# Mutations in a minibinder directed at a CopG family protein

The target was a ribbon-helix-helix protein of the CopG family from Methanomicrobia.

Target sequence: MSLEQISMRVDSRLLNELDQIAKSEFKRRSDVVRDALVAHVKHEIEIRQIKEMVTKQFLEGKLCFDDFARIVGFDTAQQIKVGKETLEESIERAKKDSKRNL

Starting binder sequence: MSEEEEREKEERKERLRKLLEELEDKELDDEEIEEFLDKLLEIAEGNGAYEVIVKDFIRVYYEWRENGIDKALRILFLFWFIEAMLELLDE

Here is the predicted structure of the unmutated complex.
């Protein structure tokens, strides 16, 4: 088993609030901090998985742009849409050239 | 189509399928993805239309990375692109 130590500087007001939370939950301060880190990482992983799912659905034509943009953000959705369109146009040009080369 | 042209096309398809299998491992860092893109370009070299398509993809991929598009999403797009290239070669 391998535990790693991290060090950080936090203001005394935050430390006092962490101690109050630890007391009310019958935990050590370190347990409260560890639980918060785990919860945040888990939340971020879940959000990433949702973004991956809707991106796949958009690329497959199963999700409209507005719904896609609502989940991944407008700037991200716009870049993916433009990139997809650029490549589809490039592929279509290649298909037309192949048919003309008899 | 000449036998040589058909053989080269089938070799390209097989190399693309192998790359698709490597991509399924999912734990690629940025340097590994760059090497992957280089291999993709090598497969397209010598065919002008396919080379242009792959260069367009590589340009889009790097623009997305520079603009902060998440790596997992860029990898999904790479998956989509390789499958599109395989479909193009089957025609």

All complexes were modeled, and all binding outcomes were predicted from them rather than measured.

## 1. Position 53

The first candidate changed I to K at position 53, in binder helix 3, where isoleucine lay against target S90, I91 and A94. Predicted affinity after the mutation was sharply reduced, and the starting design remained the current lead. No reliable complex emerged, plausibly because a charge was costly to bury against this largely nonpolar patch.

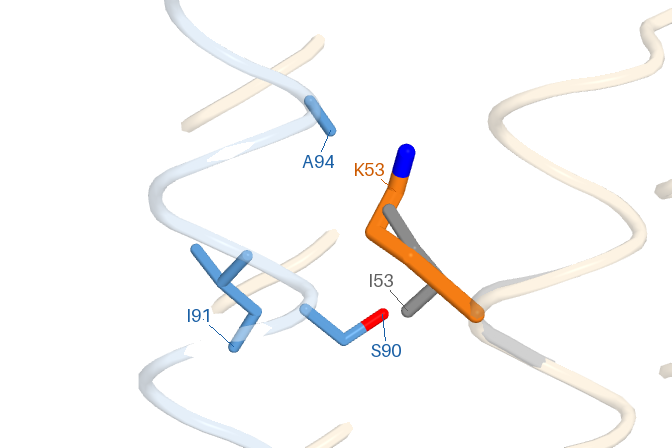
I to K at position 53, with the old side chain in gray, the new one in orange, and target S90, I91 and A94 in blue. These views use one predicted model apiece and draw its polar contacts as dashes; only those that persist from model to model count as bonds in the text.

## 2. Positions 56, 57 and 81

This candidate combined D to S at position 56, F to D at position 57 and F to Y at position 81. Binder D56 had hydrogen-bonded to target S90, and both phenylalanines had contacted target L87. The mutations made predicted binding much weaker. The binder could not be placed with confidence. A carboxylate facing leucine was a likely cause, although it was not tested alone.

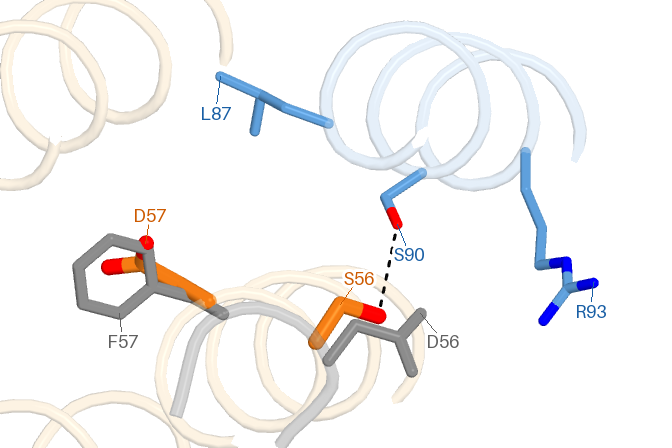
D to S at position 56 and F to D at position 57, with target L87, S90 and R93.

## 3. Positions 57, 69 and 77

The mutations were F to L at position 57, I to V at position 69 and F to H at position 77. Binder F57 had touched target L87, loop residue I69 had met target T76 and Q79, and F77 in helix 4 had rested against target L59, K84 and L87. Relative to the current lead, the combination greatly lowered computed affinity.

Binder L57 kept its partner, V69 exchanged target T76 for I80, and H77 exchanged target L87 for I80. The more polar histidine may have suited the leucine-lined site poorly, but its effect was not isolated.

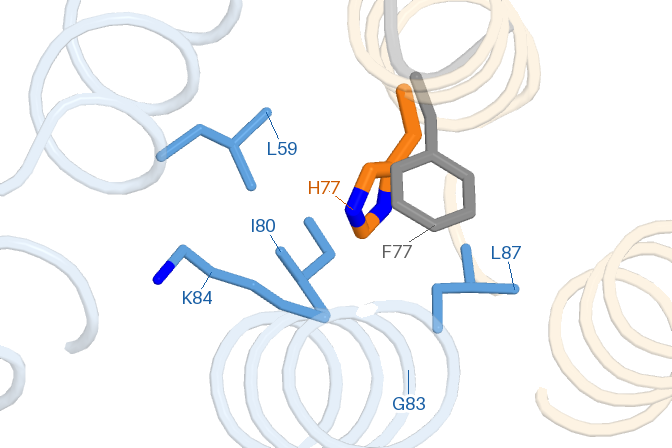
F to H at position 77, with target L59, I80, G83, K84 and L87.

## 4. Positions 45, 53 and 72

This candidate carried E to A at position 45, I to L at position 53 and A to S at position 72. Binder loop residue E45 had no persistent partner, I53 had contacted target S90, I91 and A94, and A72 in helix 4 had touched target R48 and E52. Modeling indicated that the mutations strengthened the interface, and all three were carried forward in the new lead.

Binder A45 stayed clear of the target, L53 retained the isoleucine's partners, and S72 added a hydrogen bond to target E52. Binder Y50 also reached target S98, while V60 shifted from target G83 to L87. The hydroxyl or the adjusted packing could have helped, but no single mutation could be credited.

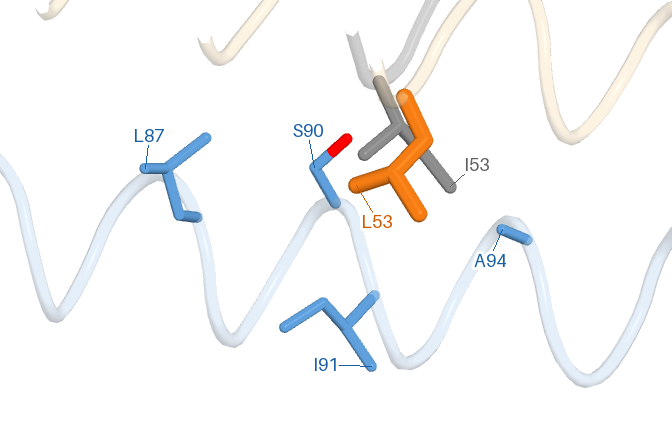
I to L at position 53, with target L87, S90, I91 and A94.

## 5. Positions 73, 77 and 91

The mutations were L to I at position 73, F to Y at position 77 and E to H at position 91. Binder L73 had lain against target K51, E52 and T55, and F77 against target L59, K84 and L87; the binder's terminal E91 had grazed target K99. Expected affinity after these changes was greatly reduced.

Binder I73 contacted target I80 instead, H91 had no lasting partner, and Y77 added hydrogen bonds to the backbone of target G83 and K84. These bonds may not have repaid the cost of burying a hydroxyl and rearranging the surrounding packing.

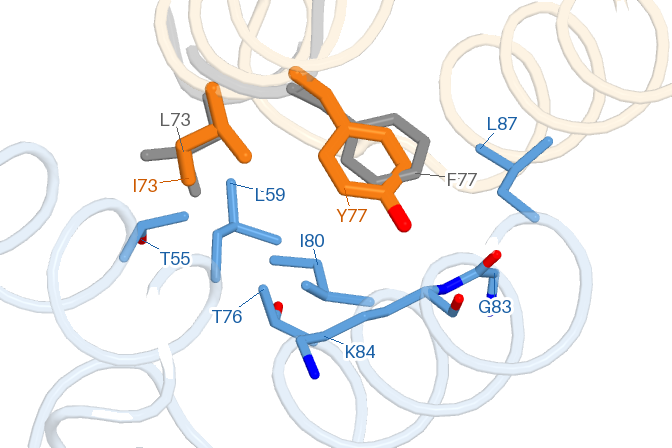
F to Y at position 77 and L to I at position 73, with target T55, L59, I80, G83, K84 and L87.

## 6. Position 69

Here I to V at position 69 was tested alone, shortening a binder side chain that had touched target T76 and Q79. The mutation made predicted binding essentially no different and was not retained. Valine contacted target Q79 and I80, and nearby packing shifted. This tolerance suggested that valine had not been the main liability in candidate 3.

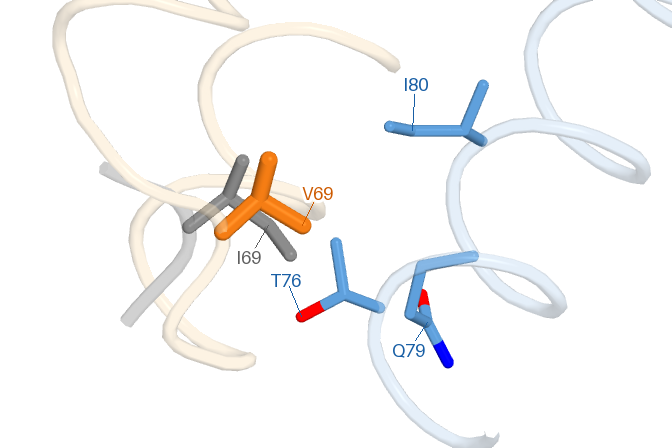
I to V at position 69, with target T76, Q79 and I80.

## 7. Positions 69, 73 and 84

This candidate introduced I to Y at position 69, L to W at position 73 and A to W at position 84. Binder I69 had met target T76 and Q79, L73 had met target K51, E52 and T55, and A84 had only brushed target I91. Against the current lead, the set lowered predicted affinity substantially. No dependable binding arrangement was found, perhaps because three bulky rings overcrowded the interface.

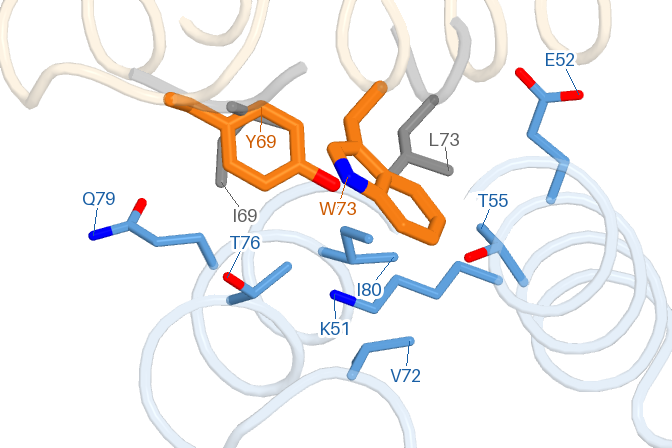
L to W at position 73 and I to Y at position 69, with target K51, E52, T55, T76, Q79 and I80.

## 8. Positions 50, 59 and 91

The mutations were Y to L at position 50, R to Q at position 59 and E to K at position 91. Binder Y50 had contacted target S98, while R59 and E91 had glancing contacts with target T86 and K99, respectively. In the model, interface strength was about the same, and the current lead stood. Binder L50 and Q59 had no stable partners, and K91 just reached target K95, suggesting that these peripheral positions contributed little.

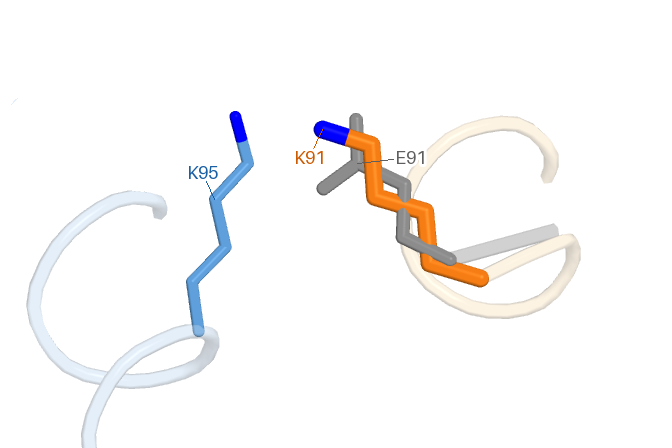
E to K at position 91, with target K95.

## 9. Positions 69, 77 and 88

This candidate combined I to E at position 69, F to D at position 77 and L to N at position 88. Binder I69 had touched target T76 and Q79, F77 had touched target L59, K84 and L87, and L88 had lain along target K95. Computed affinity afterward was severely reduced. No trustworthy complex was obtained, probably because charged and polar groups could not replace the lost hydrophobic surface.

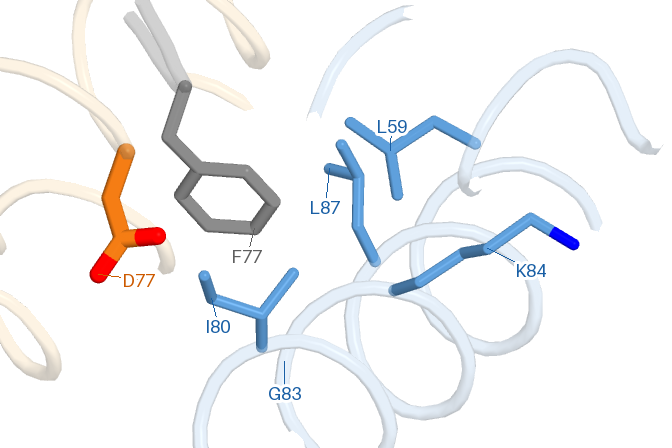
F to D at position 77, with target L59, I80, G83, K84 and L87.

## 10. Position 53

The mutation L to V at position 53 shortened the binder residue that had spanned target S90, I91 and A94. It made predicted binding little different, and leucine was kept. Valine touched only target I91, which suggested that nonpolar contact with that residue mattered more than covering the whole patch.

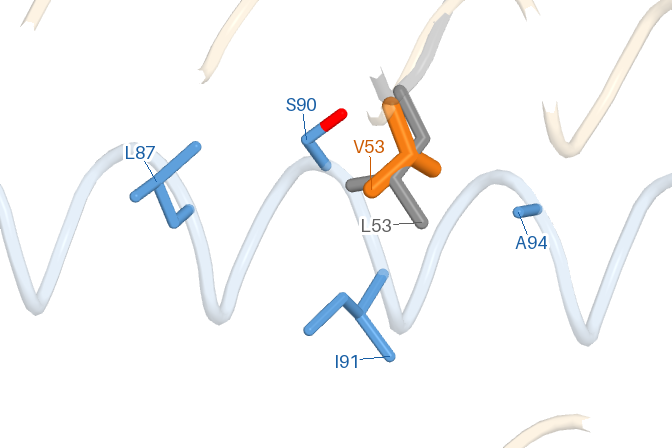
L to V at position 53, with target L87, S90, I91 and A94.

## 11. Position 77

This candidate isolated F to Y at position 77, where the binder's phenylalanine had contacted target L59, K84 and L87. With the current lead as the baseline, the mutation lowered predicted affinity. Tyrosine retained only target L87, and the backbone hydrogen bonds of candidate 5 were absent. The site appeared to disfavor polar groups, consistent with the candidates carrying histidine or aspartate there.

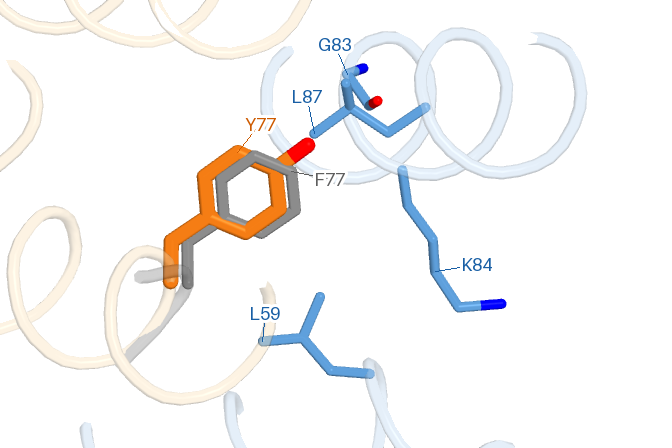
F to Y at position 77, with target L59, G83, K84 and L87.

## 12. Position 57

The mutation F to Y at position 57 added a hydroxyl to a binder ring that had rested on target L87. Modeling indicated that it left interface strength roughly intact, and it was not adopted. Tyrosine preserved that contact, so this site presumably accommodated a hydroxyl more easily than binder position 77 did.

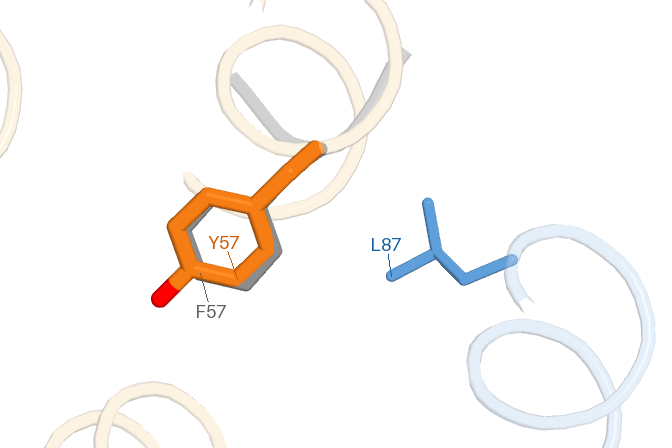
F to Y at position 57, with target L87.

## 13. Position 91

Next, E to K at position 91 reversed the side-chain charge of the binder's last residue, which had skimmed target K99. Predicted affinity after the mutation was essentially unchanged, and glutamate stayed. The lysine lay near the like-charged target K95, but solvent exposure and terminal flexibility may have softened any repulsion.

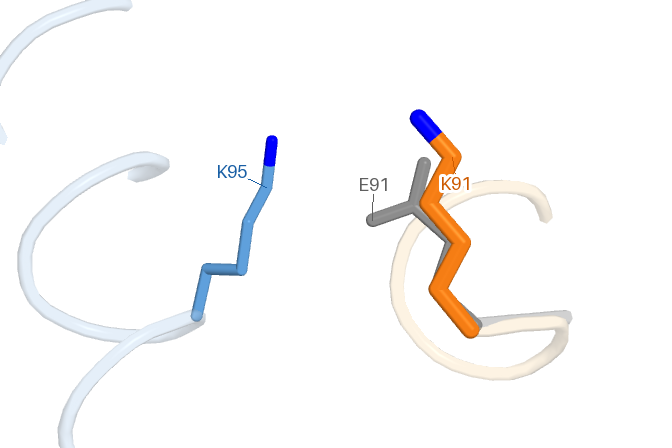
E to K at position 91, with target K95.

## 14. Position 76

This candidate changed L to V at position 76, in binder helix 4, where leucine had contacted target E52 and T55. The mutation made predicted binding stronger, and the candidate became the current lead.

Valine kept both partners and added target K56. Its compact side chain may have fitted more closely against the aliphatic parts of these polar residues. The gain came although binder S72 lost its hydrogen bond to target E52 and binder F77 lost contact with target K84, suggesting that neither interaction was essential.

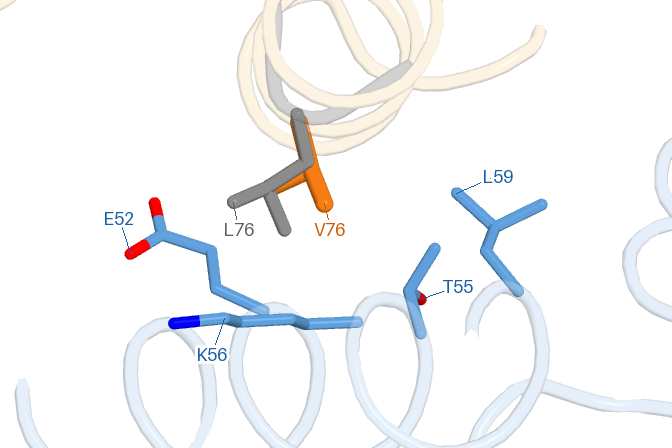
L to V at position 76, with target E52, T55, K56 and L59.

## 15. Positions 53, 67 and 88

The mutations were L to V at position 53, N to G at position 67 and L to F at position 88. Binder L53 had covered target S90, I91 and A94, N67 had hydrogen-bonded to target Q79, and L88 had touched target A94 and K95. The combination kept expected affinity near that of the current lead and was not carried forward.

Binder V53 again touched only target I91, G67 bonded to target Q79 through its backbone, and F88 kept the leucine's partners. Each replacement thus seemed to preserve the central interaction of its predecessor.

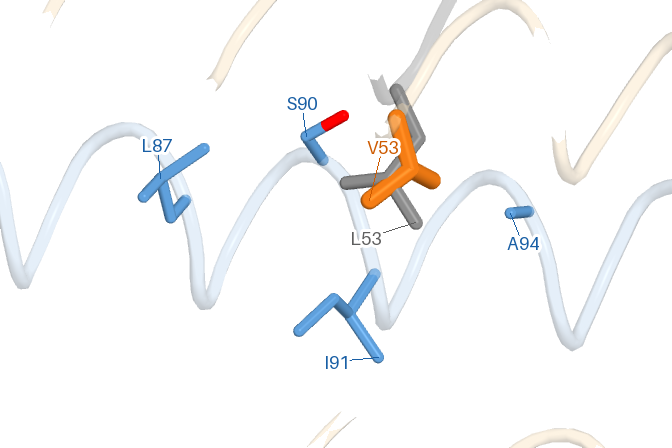
L to V at position 53, with target L87, S90, I91 and A94.

## 16. Position 49

The mutation A to H at position 49 enlarged a residue of binder helix 3 that had contacted target A94 and D97. According to the model, it left the interface about as strong, and alanine was retained. Histidine had the same partners, so its extra bulk probably added little useful packing.

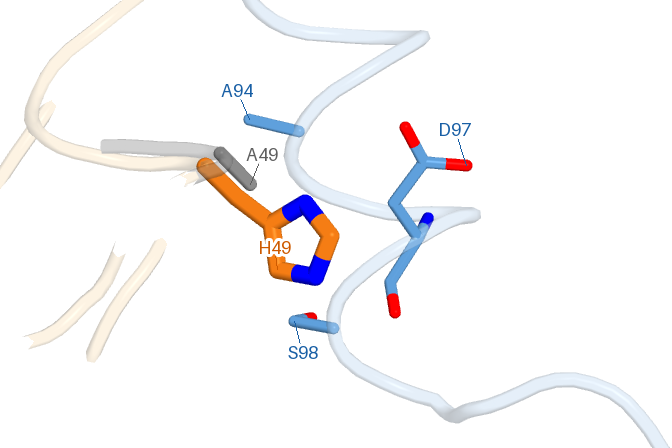
A to H at position 49, with target A94, D97 and S98.

## 17. Position 70

This candidate changed D to E at position 70, a binder loop residue without a consistent target contact. Computed affinity afterward was about unchanged, and the current lead stood. The longer side chain formed a salt bridge with target K51, whose benefit may have been offset by lost hydration and mobility.

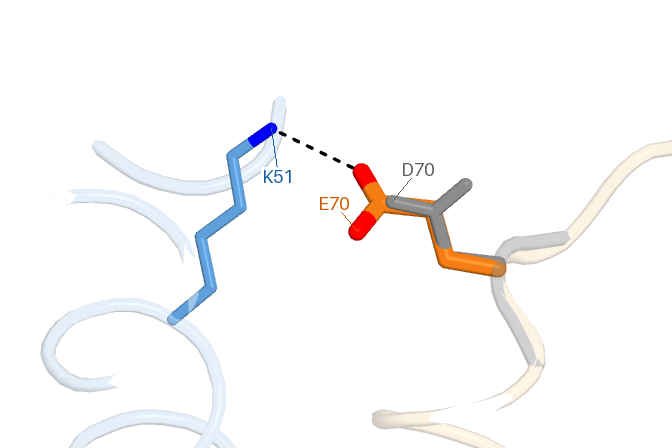
D to E at position 70, with target K51.

## 18. Positions 56, 77 and 80

The mutations were D to Y at position 56, F to Y at position 77 and W to M at position 80. Binder D56 had hydrogen-bonded to target S90, and F77 had bridged target L59 and L87. Binder W80 had contacted target L59, K84, L87 and E88 and bonded to the backbone of target L59. Together, the changes made predicted binding far weaker.

No credible bound structure resulted. Tyrosine at binder position 77 had already been unfavorable alone, and losing the indole's broad surface and hydrogen bond plausibly added to the cost, although the contributions were not separated.

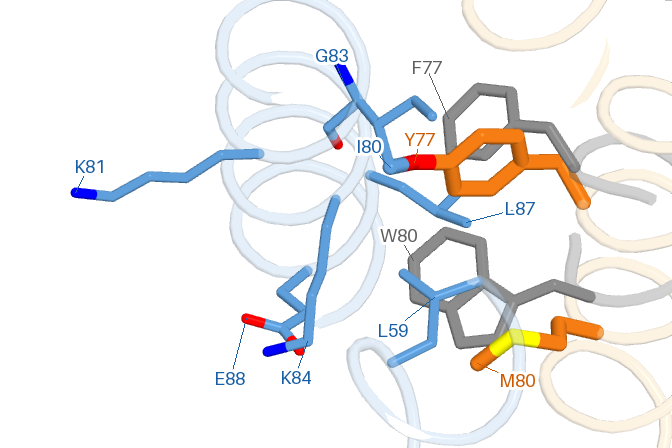
W to M at position 80 and F to Y at position 77, with target L59, K84, L87 and E88.

## 19. Positions 5, 50 and 84

This candidate carried E to F at position 5, Y to R at position 50 and A to M at position 84. Binder Y50 had contacted target S98, while E5 in helix 1 and A84 in helix 4 had scarcely reached target N101 and I91, respectively. Compared with the current lead, the mutations held predicted affinity near baseline and were not kept.

Binder M84 settled against target I91, whereas F5 and R50 made no sustained contact. The gained and lost packing may have canceled, or both may have been minor.

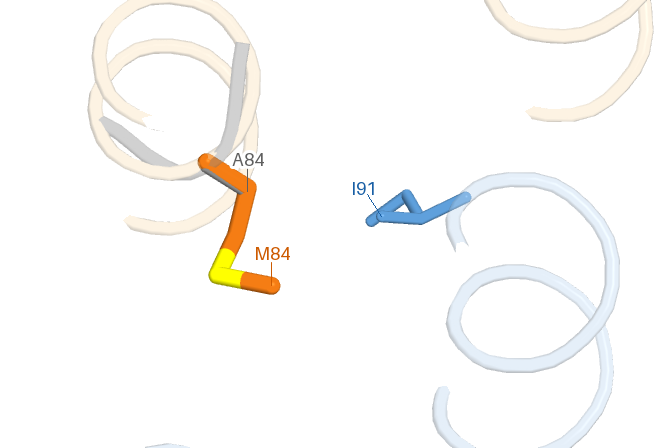
A to M at position 84, with target I91.

## Final design and predicted preferences of the target

The best design was candidate 14, which was predicted to bind more strongly than the starting binder. It carried E to A at position 45, I to L at position 53, A to S at position 72 and L to V at position 76.

Final binder sequence: MSEEEEREKEERKERLRKLLEELEDKELDDEEIEEFLDKLLEIAAGNGAYEVLVKDFIRVYYEWRENGIDKSLRIVFLFWFIEAMLELLDE

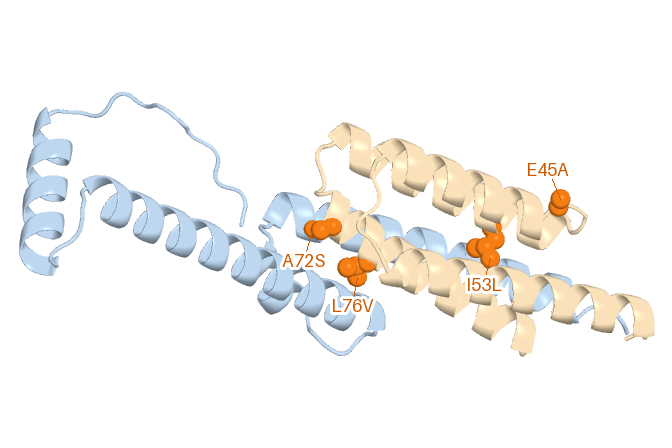
The final complex, with the target in pale blue, the binder in pale orange, and side chains that differ from the start as orange spheres.

The predictions favored a hydrophobic face on binder helices 3 and 4 covering target L59, L87 and I91. On the binder, this meant an aliphatic residue at position 53, phenylalanine or tyrosine at 57, and phenylalanine at 77. Valine was preferred to leucine at binder position 76, opposite target E52, T55 and K56. Binder W80 and L73 also appeared worth preserving, although they were replaced only alongside other mutations.

Hydrogen bonds from binder D56 to target S90, and from binder W64 and N67 to target Q79, flanked this face. The substitutions tried at binder positions 49, 50, 70 and 91 made little predicted difference, even when they added a salt bridge. The predictions argued against a charge at binder position 53 and a polar group at 77. On the less direct evidence of combined mutations, they also disfavored a charge at 57 and bulky aromatic residues introduced together at 69, 73 and 84.